# A minibinder against a DUF6973 domain

The binder covers a mostly helical surface of a DUF6973 domain-containing protein from Flavobacteriales, where exposed hydrophobic side chains lie beside lysines and arginine. Two helices and a connecting loop of the 69-residue binder face this surface. All structures and outcomes here are computed, and none has been measured.

Target sequence: MTTIFKAILLLDFKRLTRLLGLLLRHPLFAFLTLIATLRTFKITNKKFPETHHKNGRGNAFRHALWSCLIMMYCCKISSPQKSLKWCKQITDLHEELFVNEEIARAMDLHNNQIGMDLFMTMLEGIHRQFFETLFFTDPLYKKSQEAKLISSIEEIEQGRMVIIEDEN

Starting binder: QKLTPEQKAKRKKKKKKLIEAQIDLVEYQFKSLANGGDDEDEEEELEEKEEAVLQMAFEFEFGEDEEDD

Backbone model:
């Protein structure tokens, strides 16, 4: 018990140190991530006023939008490659640090990737300087309404949002 | 590379303006989140504040887009 508990605490400390290190090494990307997070909460609160903090469609929408907005803001001051590397690093670390249940973490990681993939697809037809937040909201809302309810990680479907609770 | 005193003053002024714009944007977002309102005038002002920060950040970090050179 004590040895396992100490190992868990050490892992959390190591991950927290990695998070702080990322934020300190990339202060502008970190700031833009904060802005994206605040805007994501406002939009998601409006679209899913009572449920987005649970594990349903609002949660899937929020994670994909969050990734889209991080990509949008970072791409306006840096390359898509550097922005995608940052977005994967910060969102993966967030889920590792704050989500303990394995299926919930896998869901969140997957829905984050759905957002990054949408942005990268749209980038093929839209110059990175012209993106606006509203470009993502309707497509992501539609994807959230089509989300697949899963009960195991093996049920995660490529290209489709997933949820573990059948609610908005 | 060593900057002249004039170059250091210009860079410090640019950084101060960037920080002021960042604070203004964050304050606006917290007020907007707390009020729950979201009309087109509010969204337009948010986008203007975002563009100001992004433009200043790009100018301050000038050269990140020139990494390949």
């Amino acid at each position: 018990m004590t040895t396992i508990f100490k190992a868990i605490l050490l892992l959390d400390f190591k991950r927290l140190t990695r998070l702080l290190g990322l934020l300190l090494r990339h202060p502008l990307f970190a700031f833009l991530t904060l802005i994206a997070t605040l805007r994501t909460f406002k939009i998601t609160n409006k679209k899913f006023p009572e449920t987005h903090h649970k594990n349903g469609r609002g949660n899937a929408f929020r994670h994909a939008l969050w990734s889209c907005l991080i990509m949008m803001y970072c791409c306006k001051i840096s390359s898509p490659q550097k922005s995608l590397k940052w977005c994967k690093q910060i969102t993966d670390l967030h889920e590792e640090l704050f989500v303990n249940e394995e299926i919930a973490r896998a869901m969140d990681l997957h829905n984050n990737q759905i957002g990054m993939d949408l942005f990268m697809t749209m980038l093929e037809g839209i110059h990175r300087q012209f993106f606006e937040t509203l470009f993502f909201t309707d497509p992501l809302y539609k994807k959230s309404q089509e989300a697949k309810l899963i009960s195991s990680i093996e049920e995660i479907e490529q290209g489709r949002m997933v949820i573990i609770e059948d609610e908005n | 590379q060593k900057l002249t005193p004039e170059q250091k003053a210009k860079r410090k002024k640019k950084k101060k303006k960037l920080i002021e714009a960042q604070i203004d944007l964050v304050e606006y977002q917290f007020k907007s989140l707390a009020n729950g309102g979201d009309d087109e005038d509010e969204e337009e002002e948010l986008e203007e504040k975002e563009e100001a920060v992004l433009q200043m950040a790009f100018e301050f970090e000038f050269g990140e887009d020139e990494e390949d050179d």

Each step makes several swaps in the current lead, the best design so far, and is compared with it. Target residues are marked as such; all others are the binder's.

## Step 1: Asp38→Tyr/Glu43→Asp/Leu46→Glu

What follows from rearranging the acids in the loop and second helix?

Prediction: The variant is expected to be a weaker binder and is dropped. Tyr38 still touches target Lys46 but loses the aspartate's salt bridge. Positions 43 and 46 both leave target Arg39 to pair with target Lys42, which loses its hydrogen bond to the Gly37 backbone. The new charge pairs apparently fail to repay these losses.

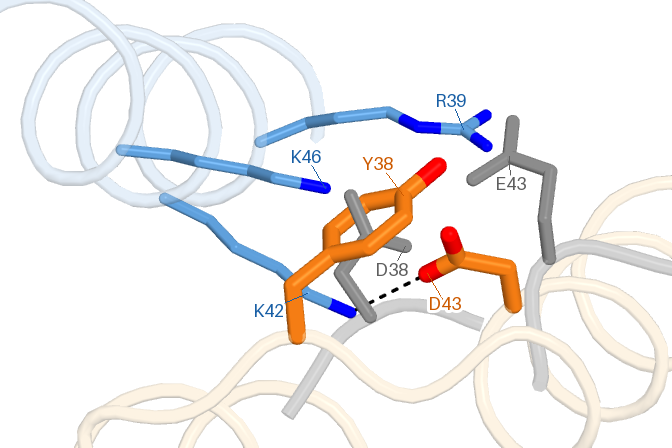
Asp38→Tyr/Glu43→Asp near target Arg39, Lys42 and Lys46, with old side chains gray, new ones orange and target residues blue. These views use one predicted model apiece and draw its polar contacts as dashes; the text follows the consensus of the predictions, so the two can differ.

## Step 2: Ser32→Trp/Leu33→Tyr/Leu46→Gln

How do two aromatics late in the first helix and an amide in the second fare?

Prediction: They are computed to be highly unfavorable and are discarded. In the lead, Ser32 hydrogen-bonds to target Lys42, Leu33 rests against that lysine, and Leu46 lies along target Arg39. The variant cannot be placed reliably, so crowding by the rings is only a possibility.

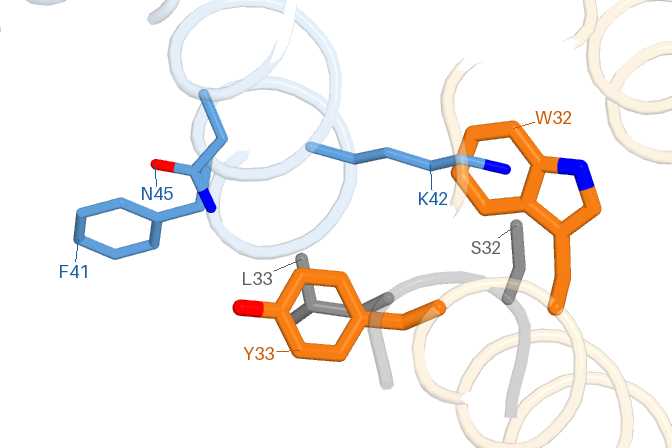
Leu33→Tyr/Ser32→Trp, overlaid on the earlier pose, near target Phe41, Lys42 and Asn45.

## Step 3: Gln29→Ala/Leu46→Ile/Glu67→Leu

What happens with a nonpolar swap in each helix and the tail?

Prediction: The set is predicted to be harmless, but the lead stays. Ala29 gives up glutamine's hydrogen bond to the target Ile35 backbone and only grazes target Leu38. Ile46 loosens its contact with target Arg39, and position 67 remains unengaged. The Ser32 hydrogen bond and Asp38 salt bridge also vanish, so the contacts do not explain the tie.

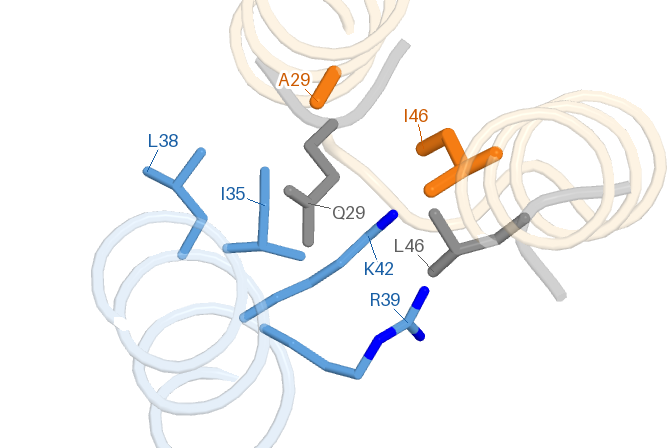
Gln29→Ala/Leu46→Ile near target Ile35, Leu38, Arg39 and Lys42.

## Step 4: Ile23→Lys/Val26→Leu/Gln29→Ala

What does reshaping the middle of the first helix do?

Prediction: This design is expected to be a stronger binder and becomes the current lead. Val26 touched target Phe31, and the longer Leu26 also reaches target Leu34. Ala29 again sacrifices a hydrogen bond, position 23 has no lasting contact, and Ser32 gains a backbone hydrogen bond to target Lys42. Wider hydrophobic coverage is a plausible cause, though no swap is isolated.

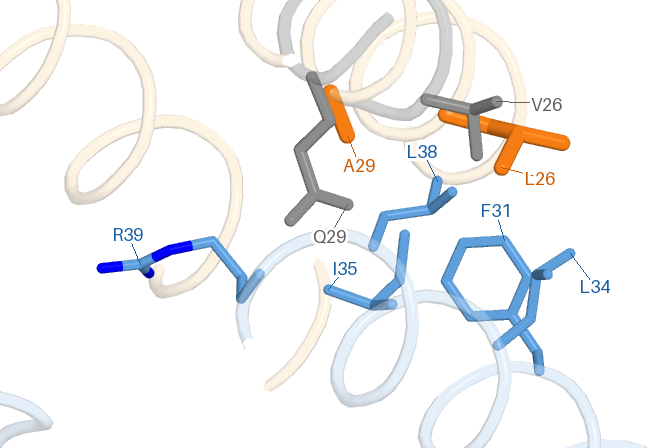
Val26→Leu/Gln29→Ala near target Phe31, Leu34, Ile35, Leu38 and Arg39.

## Step 5: Leu33→Val/Gly37→Glu/Glu50→Gln

What if an acid leaves the second helix, another enters the loop, and position 33 shrinks?

Prediction: The swaps are predicted to impair binding severely and are rejected. In the lead, Leu33 touches target Phe41 and Lys42, the Gly37 backbone bonds to that lysine, and Glu50 engages target Arg39 and Tyr73. No dependable pose remains. Glutamine cannot form a salt bridge, and replacing glycine may strain the loop.

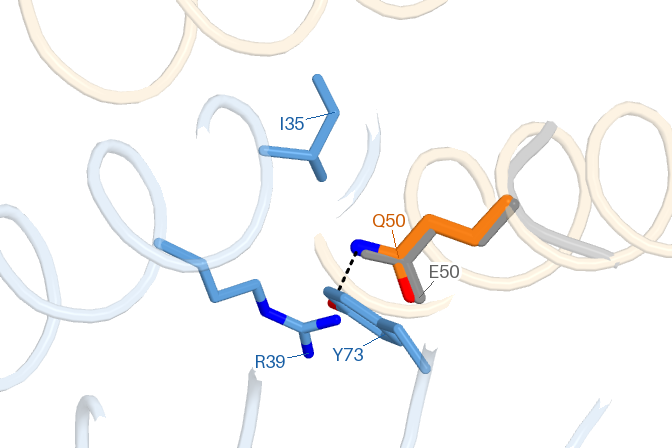
Glu50→Gln near target Ile35, Arg39 and Tyr73.

## Step 6: Leu33→Met/Asp38→Trp/Val53→Glu

How does the binder respond to a flexible chain at 33, a loop aromatic and an acid at 53?

Prediction: It is expected to be a much weaker binder, with no settled pose, so the lead stands. Trp38 cannot keep the salt bridge to target Lys46, and Glu53 puts charge where valine brushed target Phe31. Either could matter, as could disturbing the Leu33 contacts with target Phe41 and Lys42.

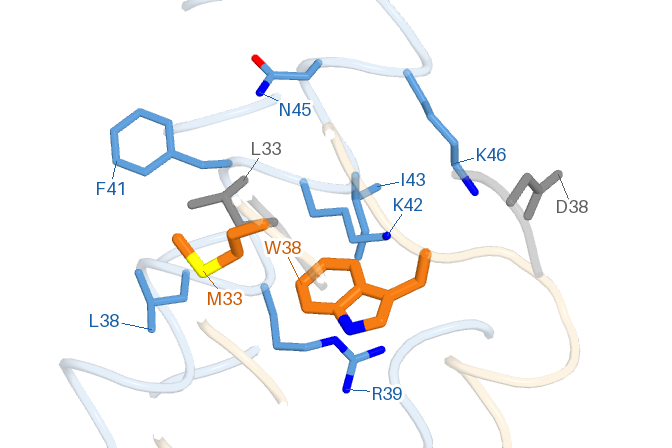
Leu33→Met/Asp38→Trp, overlaid on the earlier pose, near target Phe41, Lys42 and Lys46.

## Step 7: Val53→Thr/Ala57→Pro/Phe58→Ile

What comes of remodelling the later turns of the second helix?

Prediction: The combination is computed to be strongly unfavorable and is not kept. In the lead, Val53 skims target Phe31, Ala57 meets target Leu28 and Ile77, and Phe58 also touches that isoleucine. The variant's placement is uncertain. Proline lacks the backbone hydrogen a helix needs, making it a reasonable suspect.

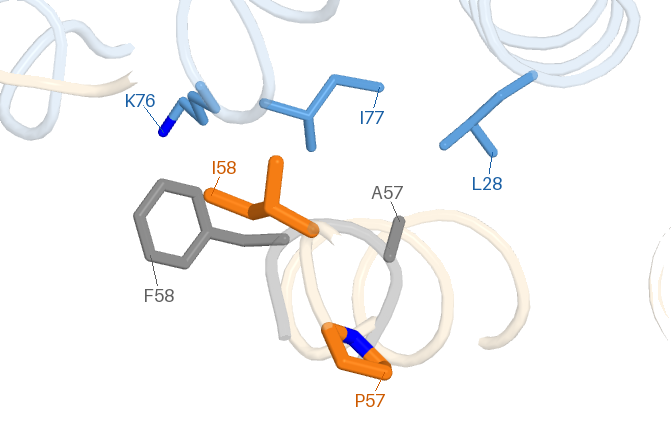
Phe58→Ile/Ala57→Pro near target Leu28, Lys76 and Ile77.

## Step 8: Glu47→His/Leu54→Phe/Phe58→Tyr

How do three ring-bearing replacements along the second helix fare?

Prediction: They are predicted to improve binding and are carried forward. Phe54 meets the same target residues as leucine did, Leu32, Tyr73, Lys76 and Ile77, and its ring may fill that pocket better. Position 47 stays unengaged. However, Tyr58 loses steady contact with target Ile77, Ala57 loosens, and Glu50 loses its salt bridge, so the contacts explain little of the gain.

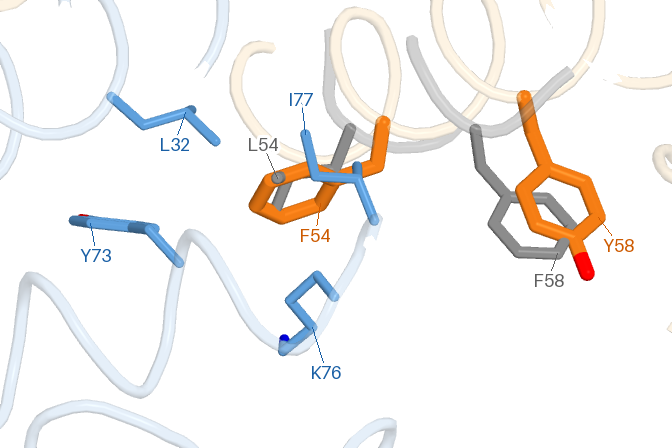
Leu54→Phe/Phe58→Tyr near target Leu32, Tyr73, Lys76 and Ile77.

## Step 9: Leu33→Ala/Leu46→Ile/Asp65→Glu

What does trimming position 33 do alongside conservative swaps in the second helix and tail?

Prediction: Binding is expected to stay about the same, as does the lead. Ala33 only brushes target Leu38, Phe41 and Lys42, where leucine sat firmly against the latter two. Ile46 preserves contact with target Arg39, and position 65 has no steady partner. Leucine's bulk at 33 seems dispensable.

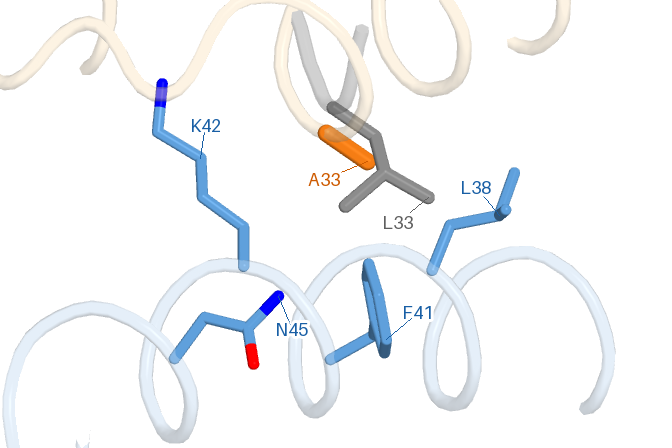
Leu33→Ala near target Leu38, Phe41, Lys42 and Asn45.

## Step 10: Leu33→Ala/Asp65→Glu/Glu67→Ala

What if the same trimming accompanies two tail swaps?

Prediction: The effect is computed to be neutral, and the swaps are not adopted. Ala33 trades target Phe41 and Lys42 for target Leu38, while Glu50 regains its salt bridge to target Arg39. Neither tail position engages the target, before or after. This second tie supports tolerance for alanine at 33.

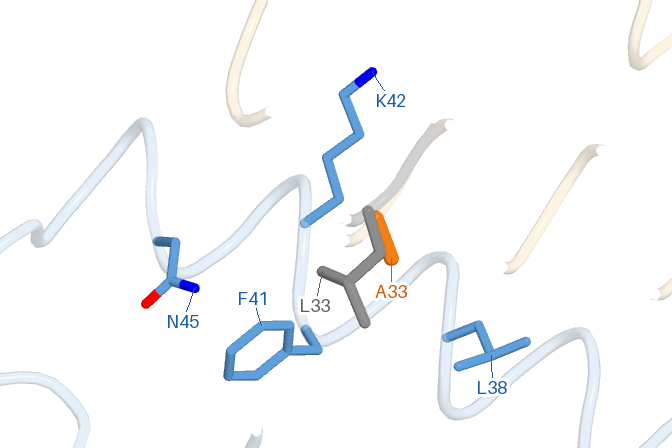
Leu33→Ala beside target Leu38, Phe41, Lys42 and Asn45.

## Step 11: Gln22→Asn/Leu26→Phe/Phe30→Glu

How does a shorter amide, a ring and an acid on one face of the first helix work out?

Prediction: The set is predicted to be very harmful and is abandoned. In the lead, Gln22 lies against target Phe31, Leu26 against target Leu34 and Ile35, and Phe30 against target Leu38. The model finds no trustworthy replacement pose. Charge at 30 probably suits this greasy strip poorly, though the size changes may contribute.

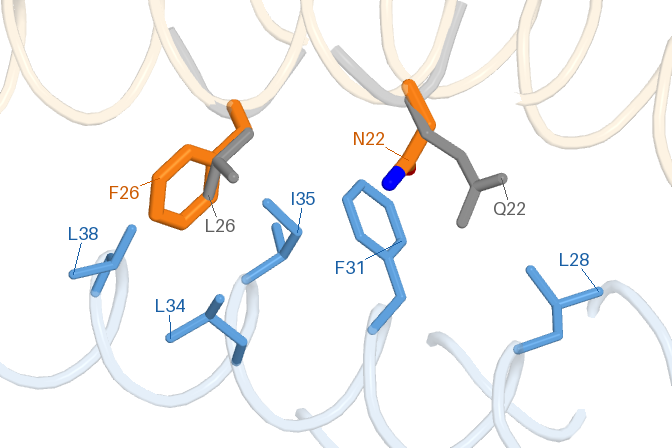
Leu26→Phe/Gln22→Asn, overlaid on the earlier pose, near target Phe31, Leu34 and Ile35.

## Step 12: Gln22→Val/Leu25→Tyr/Gly36→Tyr

What follows from a valine and tyrosine in the first helix, plus a loop tyrosine?

Prediction: A much weaker binder is expected, and the lead is retained. Gln22 and Leu25 normally share target Phe31, with Leu25 also touching target Ile35, while Gly36 grazes target Lys42. The variant has no clear docking position. Tyrosine may overfill the space at 25 or restrict the loop at 36.

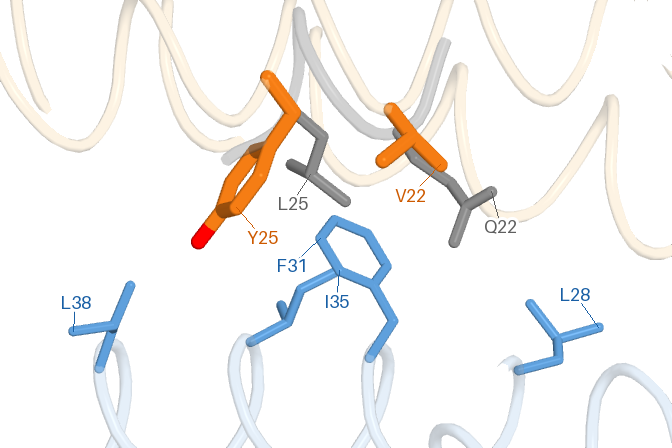
Leu25→Tyr/Gln22→Val near target Leu28, Phe31, Ile35 and Leu38.

## Step 13: Tyr28→Ala/Ala57→Gly/Glu66→Ala

What happens when a side chain shrinks in each helix and the tail?

Prediction: The swaps are predicted to be helpful and join the current lead. Positions 28 and 66 have no steady contacts either way, and Gly57, like alanine, just skims target Leu28 and Ile77. Elsewhere, Leu26 regains target Phe31, Ser32 hydrogen-bonds to target Arg39, and Phe62 reaches target Ser78, although Glu42 loses its salt bridge to target Lys42. The benefit may come indirectly, through a small reseating.

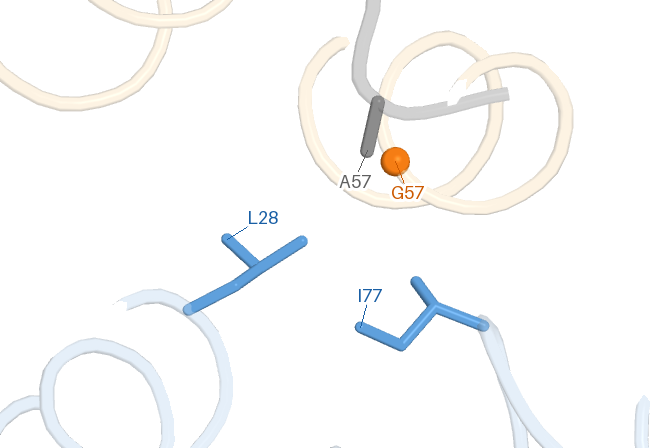
Ala57→Gly near target Leu28 and Ile77.

## Step 14: Leu33→Phe/Asp38→Val/Tyr58→Val

How do a ring at 33 and valines in the loop and second helix compare?

Prediction: They are computed to be unfavorable and are left behind. Phe33 keeps target Phe41 but not target Lys42, and Val38 loses target Lys46 altogether. Val58 touches target Ile77, as Tyr58 does in this lead, and Phe54 gains that contact. Leu26 and Ala29 slip from target Ile35 and Leu38, respectively. The missing salt bridge and looser first helix may both contribute.

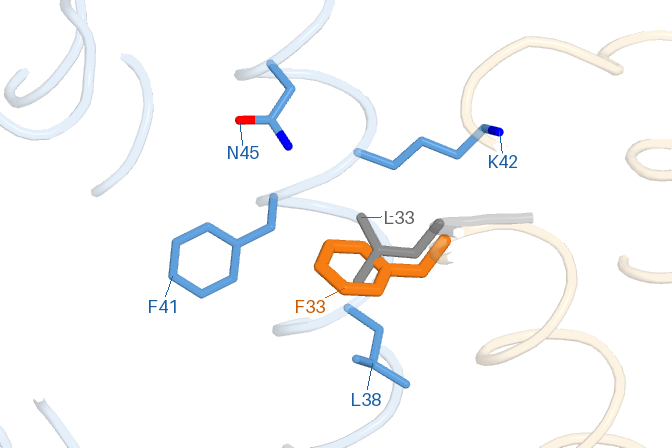
Leu33→Phe near target Leu38, Phe41, Lys42 and Asn45.

## Step 15: Phe30→Leu/Ala34→Ile/Leu46→Ile

What does exchanging nonpolar residues in both helices do?

Prediction: The exchange is predicted to be harmless, and the lead is unchanged. Leu30 maintains contact with target Leu38, Ile46 does so with target Arg39, and position 34 remains unengaged. Position 30 apparently does not need an aromatic ring.

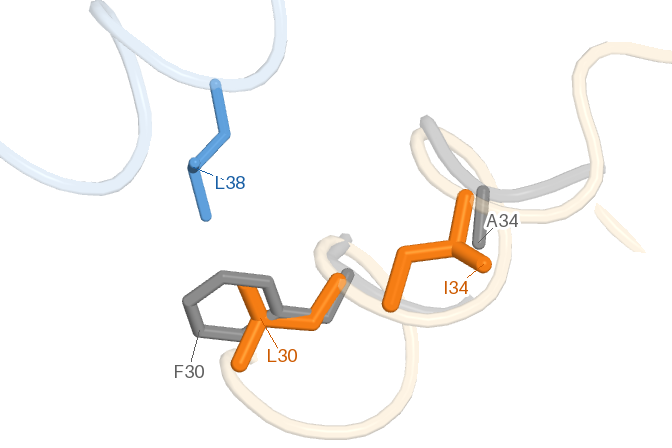
Phe30→Leu/Ala34→Ile near target Leu38.

## Step 16: Asp38→Asn/Glu50→Asp/Tyr58→Asn

How do short polar replacements in the loop and second helix fare?

Prediction: They are predicted to impair binding greatly and are set aside. No credible pose emerges. Asn38 lacks the charge that paired with target Lys46, Asp50 may be too short to hydrogen-bond to target Tyr73, and Asn58 offers little nonpolar surface to target Ile77. These effects cannot be separated.

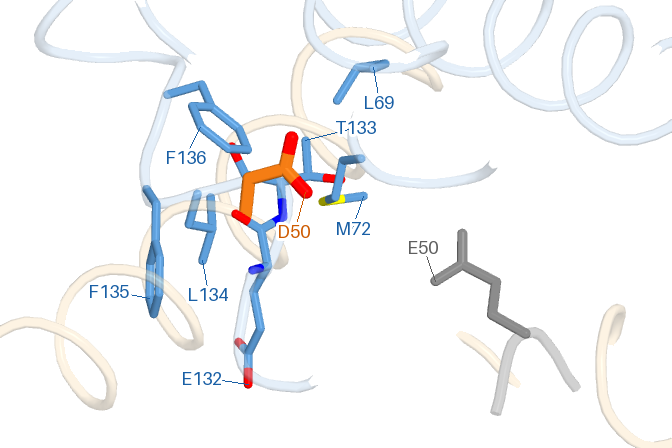
Glu50→Asp, overlaid on the earlier pose, with target Leu69, Met72 and Glu132 through Phe136.

## Step 17: Leu25→Lys/Phe30→Tyr/Glu61→Lys

What comes of a lysine in each helix and a hydroxyl at 30?

Prediction: The variant is expected to be a far weaker binder and is not retained. Its position on the target is unresolved. Lys25 brings charge where leucine met target Phe31 and Ile35, a plausible liability. Tyr30 adds polarity beside target Leu38, and Lys61 reverses a charge at the rim near target Ile77.

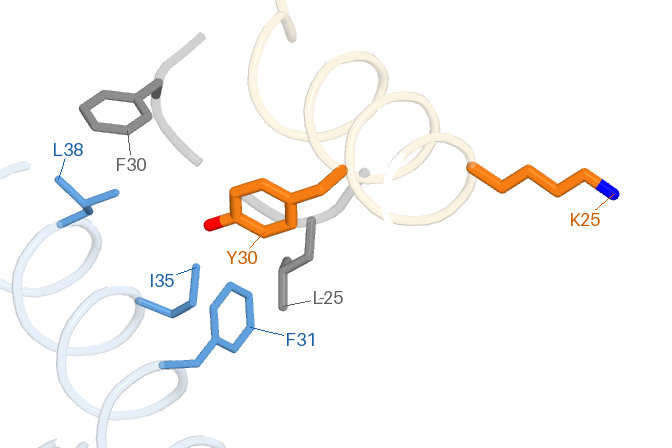
Phe30→Tyr/Leu25→Lys, overlaid on the earlier pose, near target Phe31, Ile35 and Leu38.

## What this target wants

The best design comes from step 13 and carries the swaps of steps 4, 8 and 13. It is expected to be a much stronger binder than the start, with a confidently modelled interface.

Final binder: QKLTPEQKAKRKKKKKKLIEAQKDLLEAAFKSLANGGDDEDEEEELHEKEEAVFQMGYEFEFGEDAEDD

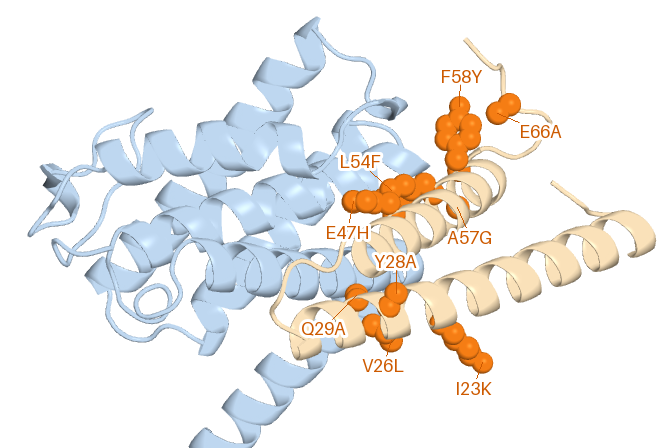
The final complex, target pale blue and binder pale orange, with side chains that differ from the start as orange spheres.

The predictions favor a largely nonpolar first-helix face. Leu18, Gln22, Leu25, Leu26, Ala29 and Phe30 cover target Leu28, Phe31, Leu34, Ile35 and Leu38. Leucine also serves at 30, while 33, beside target Phe41, accepts leucine or alanine.

For the target's basic patch, they favor hydrogen-bonding and acidic partners: Ser32 and the Gly37 backbone at target Lys42, Asp38 at target Lys46, and Ser32 and Glu43 at target Arg39. Leucine or isoleucine at 46 lies along that arginine. Farther on, Glu50 and Phe54 engage target Tyr73, while Tyr58 and Phe62 meet target Ile77 and Ser78.

The predictions disfavor sets that put charge at 25, 30 or 53, aromatics at 32 or 33, or proline at 57, and those that replace Asp38, Glu50 or the loop glycines. Because swaps always came in groups, each warning is an inference.